# A helical minibinder for a Lygus hesperus protein

The starting design was a 65-residue minibinder that laid its first two helices against the target, tubulin polymerization-promoting protein family member 2 from Lygus hesperus. All structures and binding effects described here were predicted by computation and should not be taken as experimental results.

Target sequence: MPENAVISSDLKALYEELYKVYTRYCQLGNHHTTTHLDSRSWKKLVMESGLLGGTYTRNDIDLTFVRVRTRQSNTINFEQFLQALDEVAHRSHNDINQVIYKVCSFYSSYTCDIPLPYSLCIHRSPL

Starting design: MKEKEEKSEDRMAEALVEVAEDSGSIELIDGFAKFLERRAKRKNNKRYRKAAKLIKAILKRAEKQ

A model of the two together, with the target as the first chain:
């Protein structure tokens, strides 16, 4: 069934893009790496992607990072990043793919040429 | 909403396996495997368990490089 392959392909592209977003925010951090996301960059990602609202508040941003990080580390890896997004989704009562879509949509509209639904890009005024 | 969420999550497992198969990044492959394993336990989801096992096999193959 070609439709099933196309649907899987759409989610495939989304999760490939998510990894790119993670690595870019790692590079913007103090460590300038592709494998370690610090708390400042995590907060920046959350705020820029428009993930705040309702039951997921500004206070939750730092708590989410602390809950997923290794106790002796001040950064999170990609697996922990996925867990953090899962926590955002759970606390927001949203599907994780909706959260990931918001993250990838903002990043795409901010740094990429390809338009995504404008209504999902509310973190910044793009004009 | 709940029915759409369940169907969407089932498709997620399939997509993550496909991304892992095409990726050369150990961090991505390991991350997806651990993420799906955690979700499989939380949601008691057979599809997530199966996908996590497949991605772990991909990881082992990649680590031998």
């Amino acid at each position: 069934m070609p439709e099933n392959a196309v649907i899987s392909s759409d989610l495939k592209a989304l999760y490939e893009e998510l990894y790119k977003v993670y690595t870019r925010y790692c590079q913007l951090g103090n460590h300038h790496t592709t494998t370690h996301l610090d708390s400042r960059s995590w907060k920046k990602l959350v705020m820029e992607s428009g993930l705040l609202g309702g039951t997921y508040t500004r206070n939750d941003i730092d708590l989410t990072f602390v809950r997923v990080r290794t106790r002796q580390s001040n950064t999170i890896n990609f697996e922990q990043f996925l867990q953090a997004l899962d926590e955002v989704a759970h606390r927001s009562h949203n599907d994780i793919n909706q959260v990931i879509y918001k993250v990838c949509s903002f990043y795409s509209s901010y740094t990429c040429d390809i338009p995504l639904p404008y209504s999902l890009c509310i973190h910044r005024s793009p004009l | 909403m709940k029915e759409k969420e369940e169907k969407s999550e089932d498709r997620m497992a399939e997509a993550l396996v496909e991304v892992a198969e095409d990726s050369g990044s150990i961090e991505l492959i390991d991350g997806f495997a651990k993420f799906l394993e955690r979700r499989a336990k939380r949601k008691n989801n057979k599809r997530y368990r199966k996908a996590a096992k497949l991605i772990k096999a991909i990881l082992k193959r990649a680590e031998k490089q």

Binder helix 1 ran along the target's Leu11, Lys12, Tyr15 and Glu16, and the following loop reached target Tyr19. Helix 2 covered the target's hydrophobic Phe78, Leu82 and Ile96, with arginines paired to target Glu79 and Asp86. Each design was made from the best one so far, called the parent, and compared with it.

## The face around target Tyr15

The first design carried E5S+L16R. Binder Glu5 had no stable contact, while Leu16 packed against target Tyr15. Predicted affinity fell sharply relative to the parent, and no reliable pose emerged. With position 5 away from the interface, the likelier cause was the charge introduced at a hydrophobic contact.

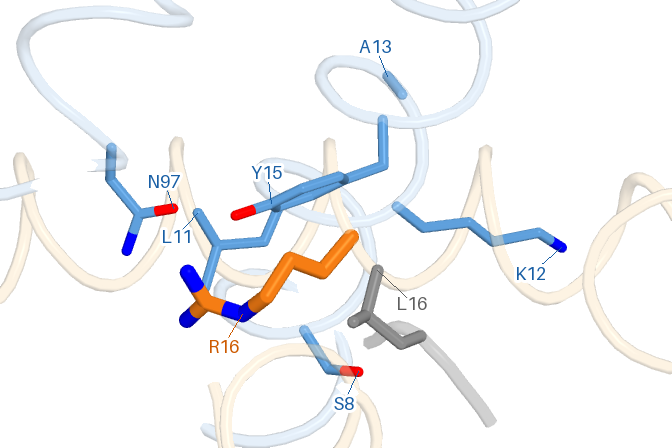
L16R overlaid on the parent's pose near target Leu11, Lys12 and Tyr15, with the old side chain gray, the new one orange and target residues blue. The close-ups each come from a single predicted structure, whose polar contacts are dashed; the text counts only contacts that most of the models share.

In E9M+F35M, binder Glu9 had been clear of the target, whereas Phe35 had lain against target Leu82, Asp86 and Ile96. Taken together, the mutations appeared to strongly disfavor binding in the model. Met9 made no lasting contact, Met35 kept only Ile96, and binder Ser25 stopped packing against target Tyr19. A thin, flexible chain probably could not cover the surface that the ring had.

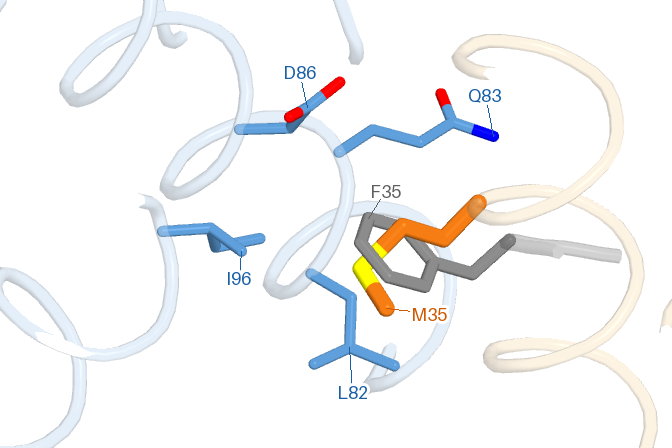
F35M beside target Leu82, Gln83, Asp86 and Ile96.

Next came E5D+L16R+D22E+E27Q. Besides the free Glu5 and the Leu16 contact with target Tyr15, this altered binder Asp22, salt-bridged to target Lys12, and Glu27, which touched target Thr35 and Phe78 and hydrogen-bonded to the Phe78 backbone. Checked in silico, it looked like a major downgrade. It could not be placed with confidence, and the recurrence of Arg16 meant that the conservative mutations could not be judged.

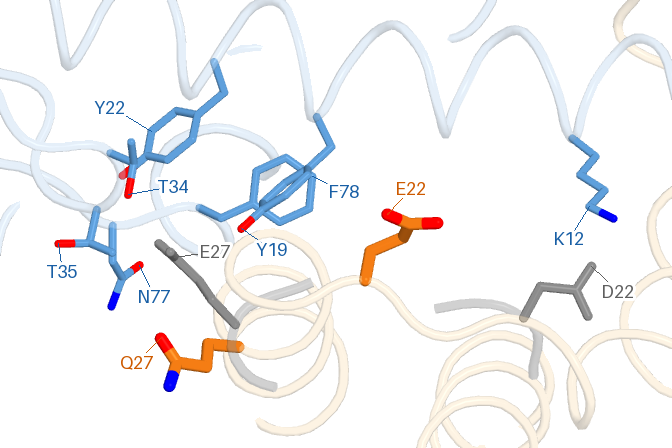
E27Q and D22E overlaid on the parent's pose near target Lys12, Tyr19, Thr35 and Phe78.

E9I+L16E+S25N+L28A changed the binder's noncontacting Glu9, Leu16 on target Tyr15, Ser25, hydrogen-bonded to target Tyr19, and Leu28, packed against target Tyr19 and Phe78. The combination greatly weakened predicted binding and left the pose uncertain. Both signs of charge at position 16 had now accompanied steep declines, suggesting a need for a nonpolar residue, although shortening Leu28 may also have contributed.

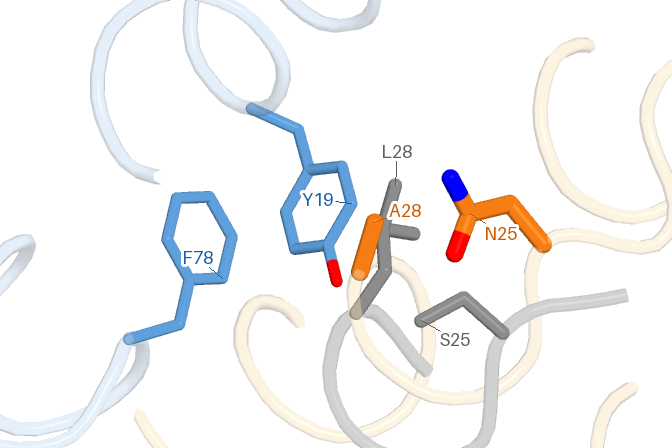
L28A and S25N beside target Tyr19 and Phe78.

## Target Phe78 and its surroundings

E27S+L28F+G31F+R38L reworked helix 2. Binder Glu27 and Leu28 both met target Phe78, Gly31 just grazed target Phe78, Glu79 and Leu82, and Arg38 bonded to target Glu79 and Gln83. Of the two designs, the parent was by far the better predicted binder. The variant had no dependable pose. Plausible causes included a ring crowding the space left by glycine and the removal of a salt bridge.

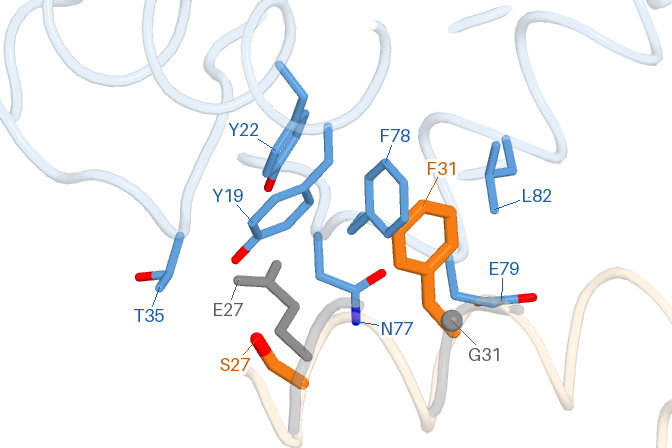
G31F and E27S overlaid on the parent's pose near target Thr35, Phe78, Glu79 and Leu82.

In M12I+A15S+L28A+R42E, the original binder residues had distinct partners on the target: Met12 met Tyr15 and Ile96, Ala15 met Leu11, Leu28 met Tyr19 and Phe78, and Arg42 paired with Asp86. This variant was predicted to bind less well. Ser15 added a hydrogen bond to the backbone of target Ser8, but Ile12 shifted to target Asn97, Ala28 lost target Phe78, and Glu42 sat near the like charge of target Asp86. Lost packing and repulsion probably outweighed the new bond.

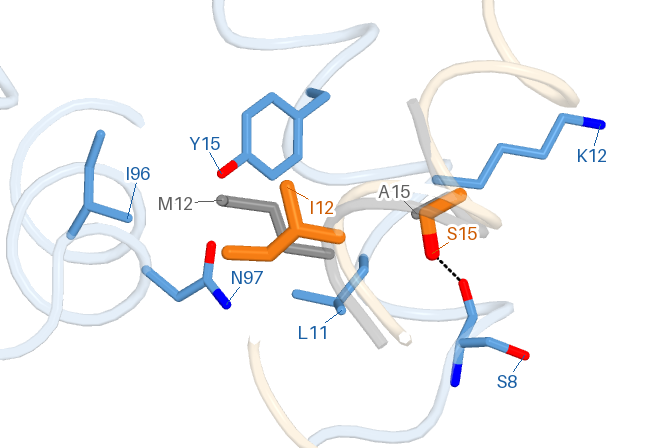
M12I and A15S among target Ser8, Leu11, Tyr15, Ile96 and Asn97.

R11S+L28I replaced binder Arg11, which only brushed target Leu11, and Leu28, seated on target Tyr19 and Phe78. Modelled affinity decreased. Ser11 remained marginal, and Ile28 touched Tyr19 but not Phe78. The hydrogen bond to target Tyr19 passed from binder Ser25 to Glu27. Isoleucine branches closer to the backbone than leucine, which may explain why it, like alanine, missed Phe78.

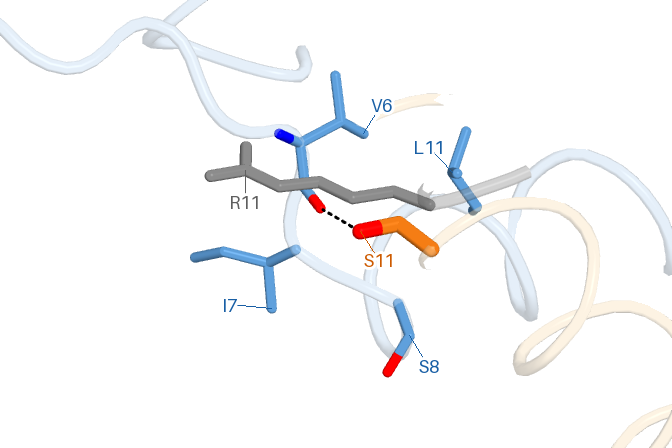
R11S near target Ile7, Ser8 and Leu11.

G31Q+F32Y altered the lightly touching binder Gly31 and its neighbor Phe32, which packed against target Tyr15, Phe78 and Leu82. As a pair, they appeared to disfavor binding in the prediction. Gln31 hydrogen-bonded to the backbone of target Phe78 and Glu79, and Tyr32 to that of target Tyr15, while binder Ser8 bonded to target Asp95. However, binder Ser25 lost target Tyr19. The new bonds may not have repaid the cost of burying polar groups and disturbing the loop.

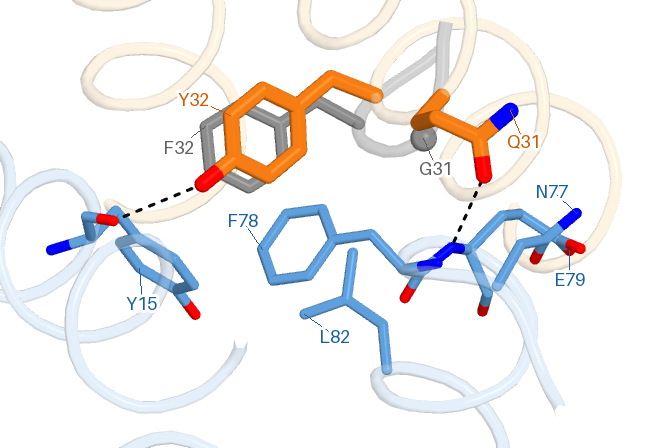
F32Y and G31Q among target Tyr15, Phe78, Glu79 and Leu82.

E27V+F35L changed binder Glu27, bonded to the backbone of target Phe78, and Phe35, which covered target Leu82 and Ile96. The computed comparison showed a severe downgrade, with no trustworthy pose. Valine could not make the hydrogen bond, and leucine, like methionine earlier, may have been too small a substitute for the ring.

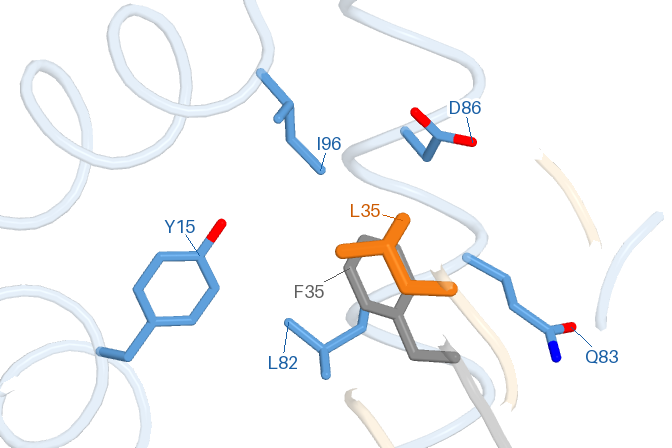
F35L near target Leu82, Asp86 and Ile96.

## The charged edge and the flanks of helix 1

A15V+E27R+R38L+R39A involved binder Ala15 against target Leu11, Glu27 at target Phe78, and Arg38 and Arg39, paired with target Glu79 and Asp86 respectively. These mutations weakened predicted binding drastically, and the binder found no clear placement. Removing positive charge opposite an acidic surface was one likely cost, though it could not be separated from the others.

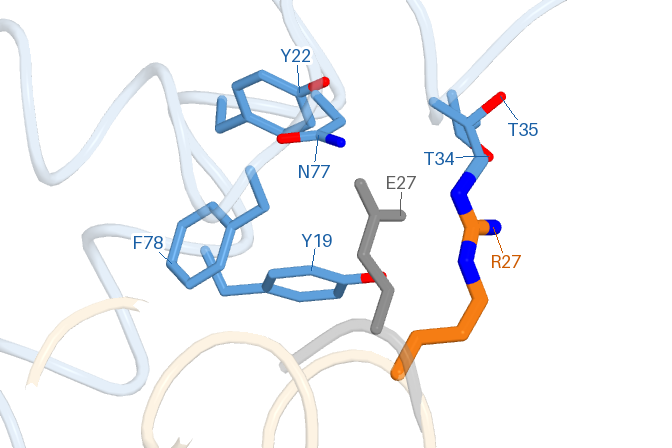
E27R near target Tyr19, Tyr22, Thr35 and Phe78.

S8K+R38K replaced binder Ser8, which skimmed target Asp95 and Asn97, and Arg38, which engaged target Glu79 and Gln83. Of the two designs, the variant was the better predicted binder, and it became the parent. Lys8 made no persistent contact, and Lys38 kept the Glu79 salt bridge while giving up Gln83. The contacts did not explain the gain, but they suggested that charge mattered more at position 38 than arginine itself.

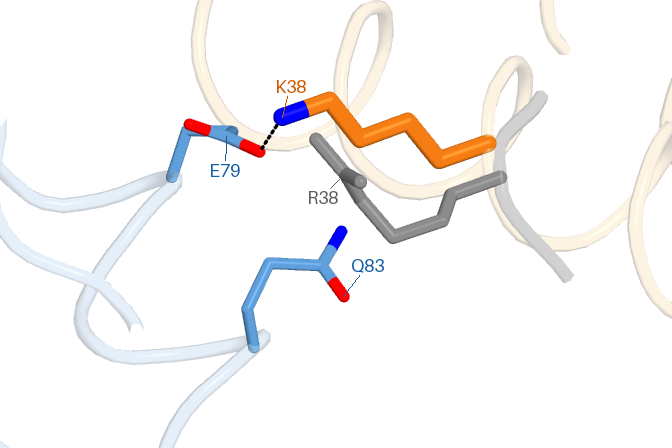
R38K beside target Glu79 and Gln83.

K8S+R11Y+E27K+L28D reverted the binder's free Lys8 and changed Arg11, now resting on target Ile7 and Ser8, along with Glu27 and Leu28 at target Phe78. This variant was expected to bind far more weakly and had no credible pose. Aspartate between aromatic rings was an obvious suspect, as was the charge reversal beside it.

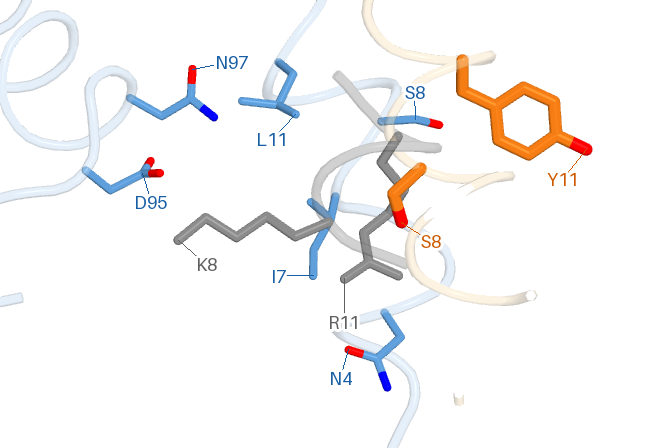
R11Y and K8S overlaid on the parent's pose near target Ile7, Ser8, Leu11 and Asp95.

In A15W+F32N+K34H+R42Y, binder Ala15 had lain against target Leu11 and Lys12, Phe32 against target Tyr15, Phe78 and Leu82, Lys34 against target Glu79, and Arg42 against target Asp86. Predicted affinity dropped steeply, and the pose was unresolved. Tryptophan probably overfilled an alanine-sized space, while asparagine brought polarity to the hydrophobic center and tyrosine removed a salt bridge.

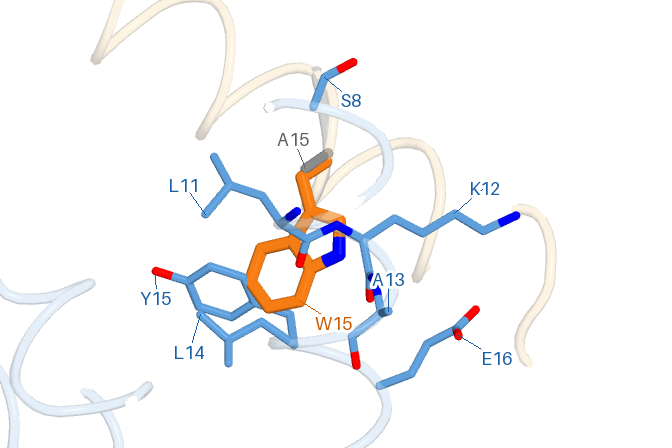
A15W overlaid on the parent's pose near target Leu11, Lys12 and Tyr15.

E14N+E18A+L28F+R47Y changed binder Glu14, which brushed target Ser8, Glu18, which packed against target Lys12, Leu28 at target Tyr19 and Phe78, and the noncontacting Arg47 in helix 3. Taken as a set, they appeared to strongly disfavor binding in the model. No convincing pose was obtained, and the parent's contacts singled out no cause.

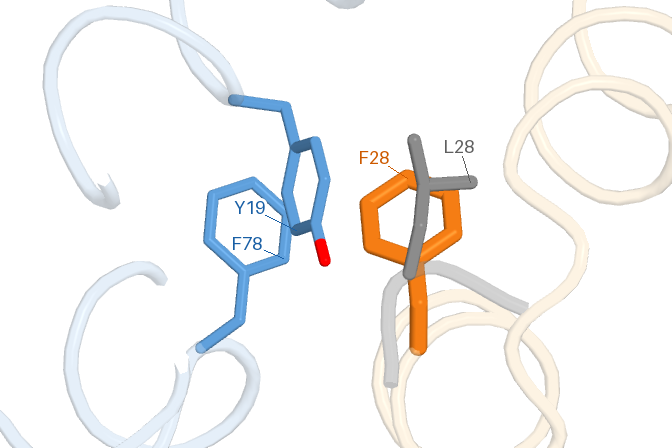
L28F beside target Tyr19 and Phe78.

## From the target's N-terminal helix to Tyr19

R11I+S25D+F32L+R39K replaced binder Arg11 on target Ile7 and Ser8, Ser25 on target Tyr19, Phe32 on target Tyr15, Phe78 and Leu82, and Arg39 on target Asp86. Checked in silico, it looked like an upgrade, and it became the parent. Ile11 packed against target Asn4, Ile7, Ser8 and Leu11. Asp25 and Lys39 preserved their predecessors' bonds, and binder Arg42 gained a hydrogen bond to target Gln83. Leu32 made only light contact, and binder Met12 lost target Ile96. Broader hydrophobic packing at position 11 was a plausible source of the gain, but no design isolated it.

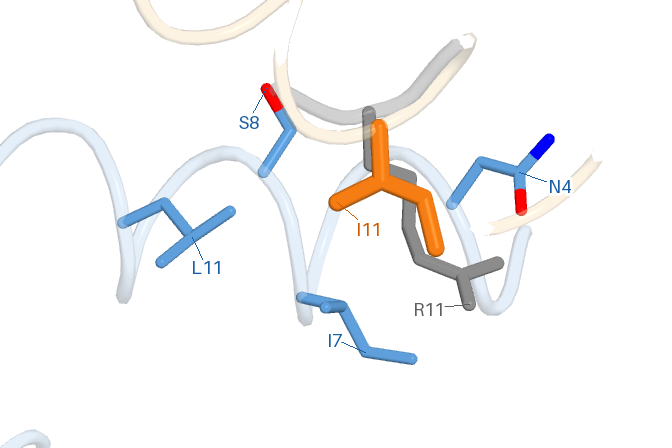
R11I beside target Asn4, Ile7, Ser8 and Leu11.

E18A+V19A shortened binder Glu18, which touched target Lys12, and Val19, which touched target Lys12 and Glu16. The mutations had essentially no effect on predicted binding, and the parent was retained. Ala18 still reached Lys12, Ala19 barely met either partner, and binder Ala15 picked up Lys12. The longer side chains therefore seemed to contribute little.

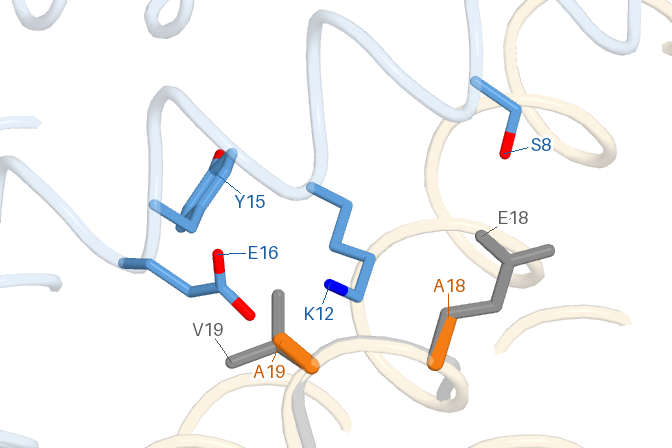
V19A and E18A near target Lys12, Tyr15 and Glu16.

I11F+E14T+V19H+L28F altered binder Ile11, packed along target Asn4 to Leu11, Glu14 on target Ser8, Val19 on target Lys12 and Glu16, and Leu28 on target Tyr19 and Phe78. Of the two designs, the parent was much the stronger predicted binder, and the variant's placement was unreliable. Rings at positions 11 and 19 may have crowded helix 1 against the target.

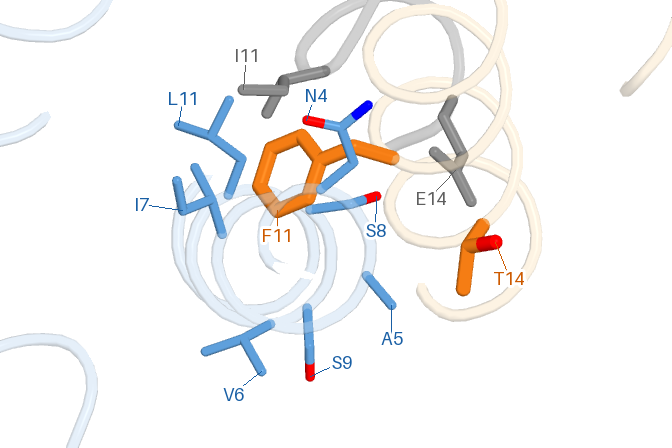
I11F and E14T overlaid on the parent's pose near target Asn4, Ile7, Ser8 and Leu11.

E5S+V19A+E27H+L28F changed the binder's free Glu5, Val19 on target Lys12 and Glu16, and Glu27 and Leu28, which both contacted target Tyr19 and Phe78. The variant was predicted to bind about as well as the parent, which was kept. Ser5 stayed clear and Ala19 made only slight contact. His27 retained just target Thr35, losing the backbone hydrogen bond, while Phe28 spread across target Tyr15, Glu16, Tyr19 and Phe78. That wider packing may have offset the loss. Phenylalanine could evidently fit at position 28, so its earlier results probably depended on the accompanying mutations.

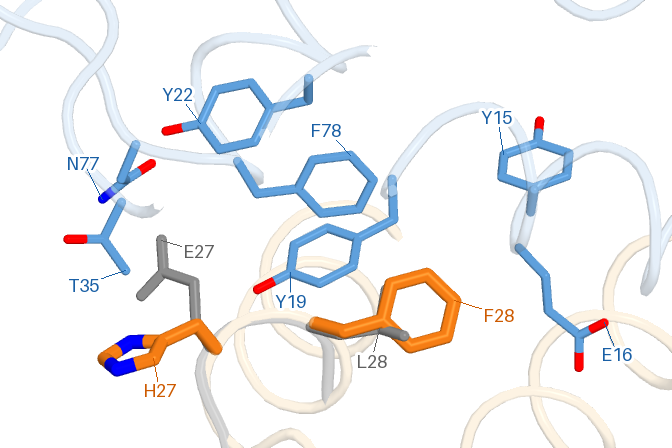
E27H and L28F among target Tyr15, Glu16, Tyr19, Thr35 and Phe78.

## The interface as a whole

The best design overall carried S8K+R11I+S25D+F32L+R38K+R39K. It was predicted to bind far better than the starting design, with a confidently modelled interface.

Final design: MKEKEEKKEDIMAEALVEVAEDSGDIELIDGLAKFLEKKAKRKNNKRYRKAAKLIKAILKRAEKQ

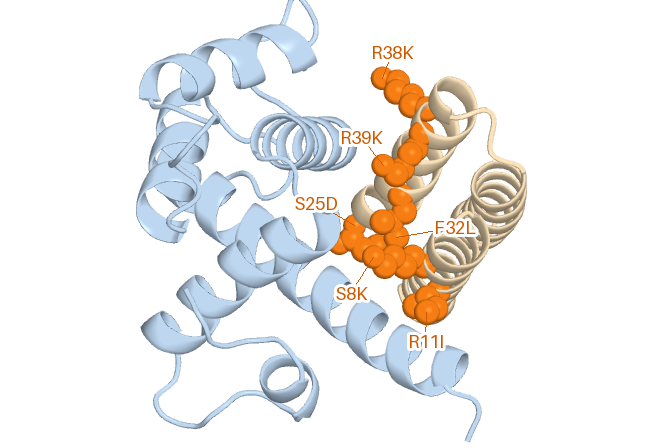
The final complex, with the target pale blue, the binder pale orange and side chains that differ from the start shown as orange spheres.

Because mutations always came in groups, preferences at single positions remained inferences. At the center, the predictions favored binder Leu16 against target Tyr15, leucine or, in one setting, phenylalanine at position 28 reaching target Tyr19 and Phe78, and Phe35 over target Leu82 and Ile96. Binder position 32 accepted leucine or phenylalanine. Isoleucine suited position 11, opposite target Ile7 and Leu11, and the small Ala15 and Gly31 suited places where the chains ran close.

Around this center, the predictions favored lysine or arginine at binder positions 38, 39 and 42, facing target Glu79 and Asp86, and a hydrogen-bonding residue at position 25 for target Tyr19. Binder Asp22 stayed paired with target Lys12, and Glu27 was the safest choice beside the target's Phe78 backbone, while positions 18 and 19 tolerated alanine. The features to avoid, on these predictions, were charge at binder positions 16 and 28, polar groups at 32, smaller replacements for Phe35, aromatic bulk at 11, 15 and 31, and loss of positive charge along the target's acidic edge.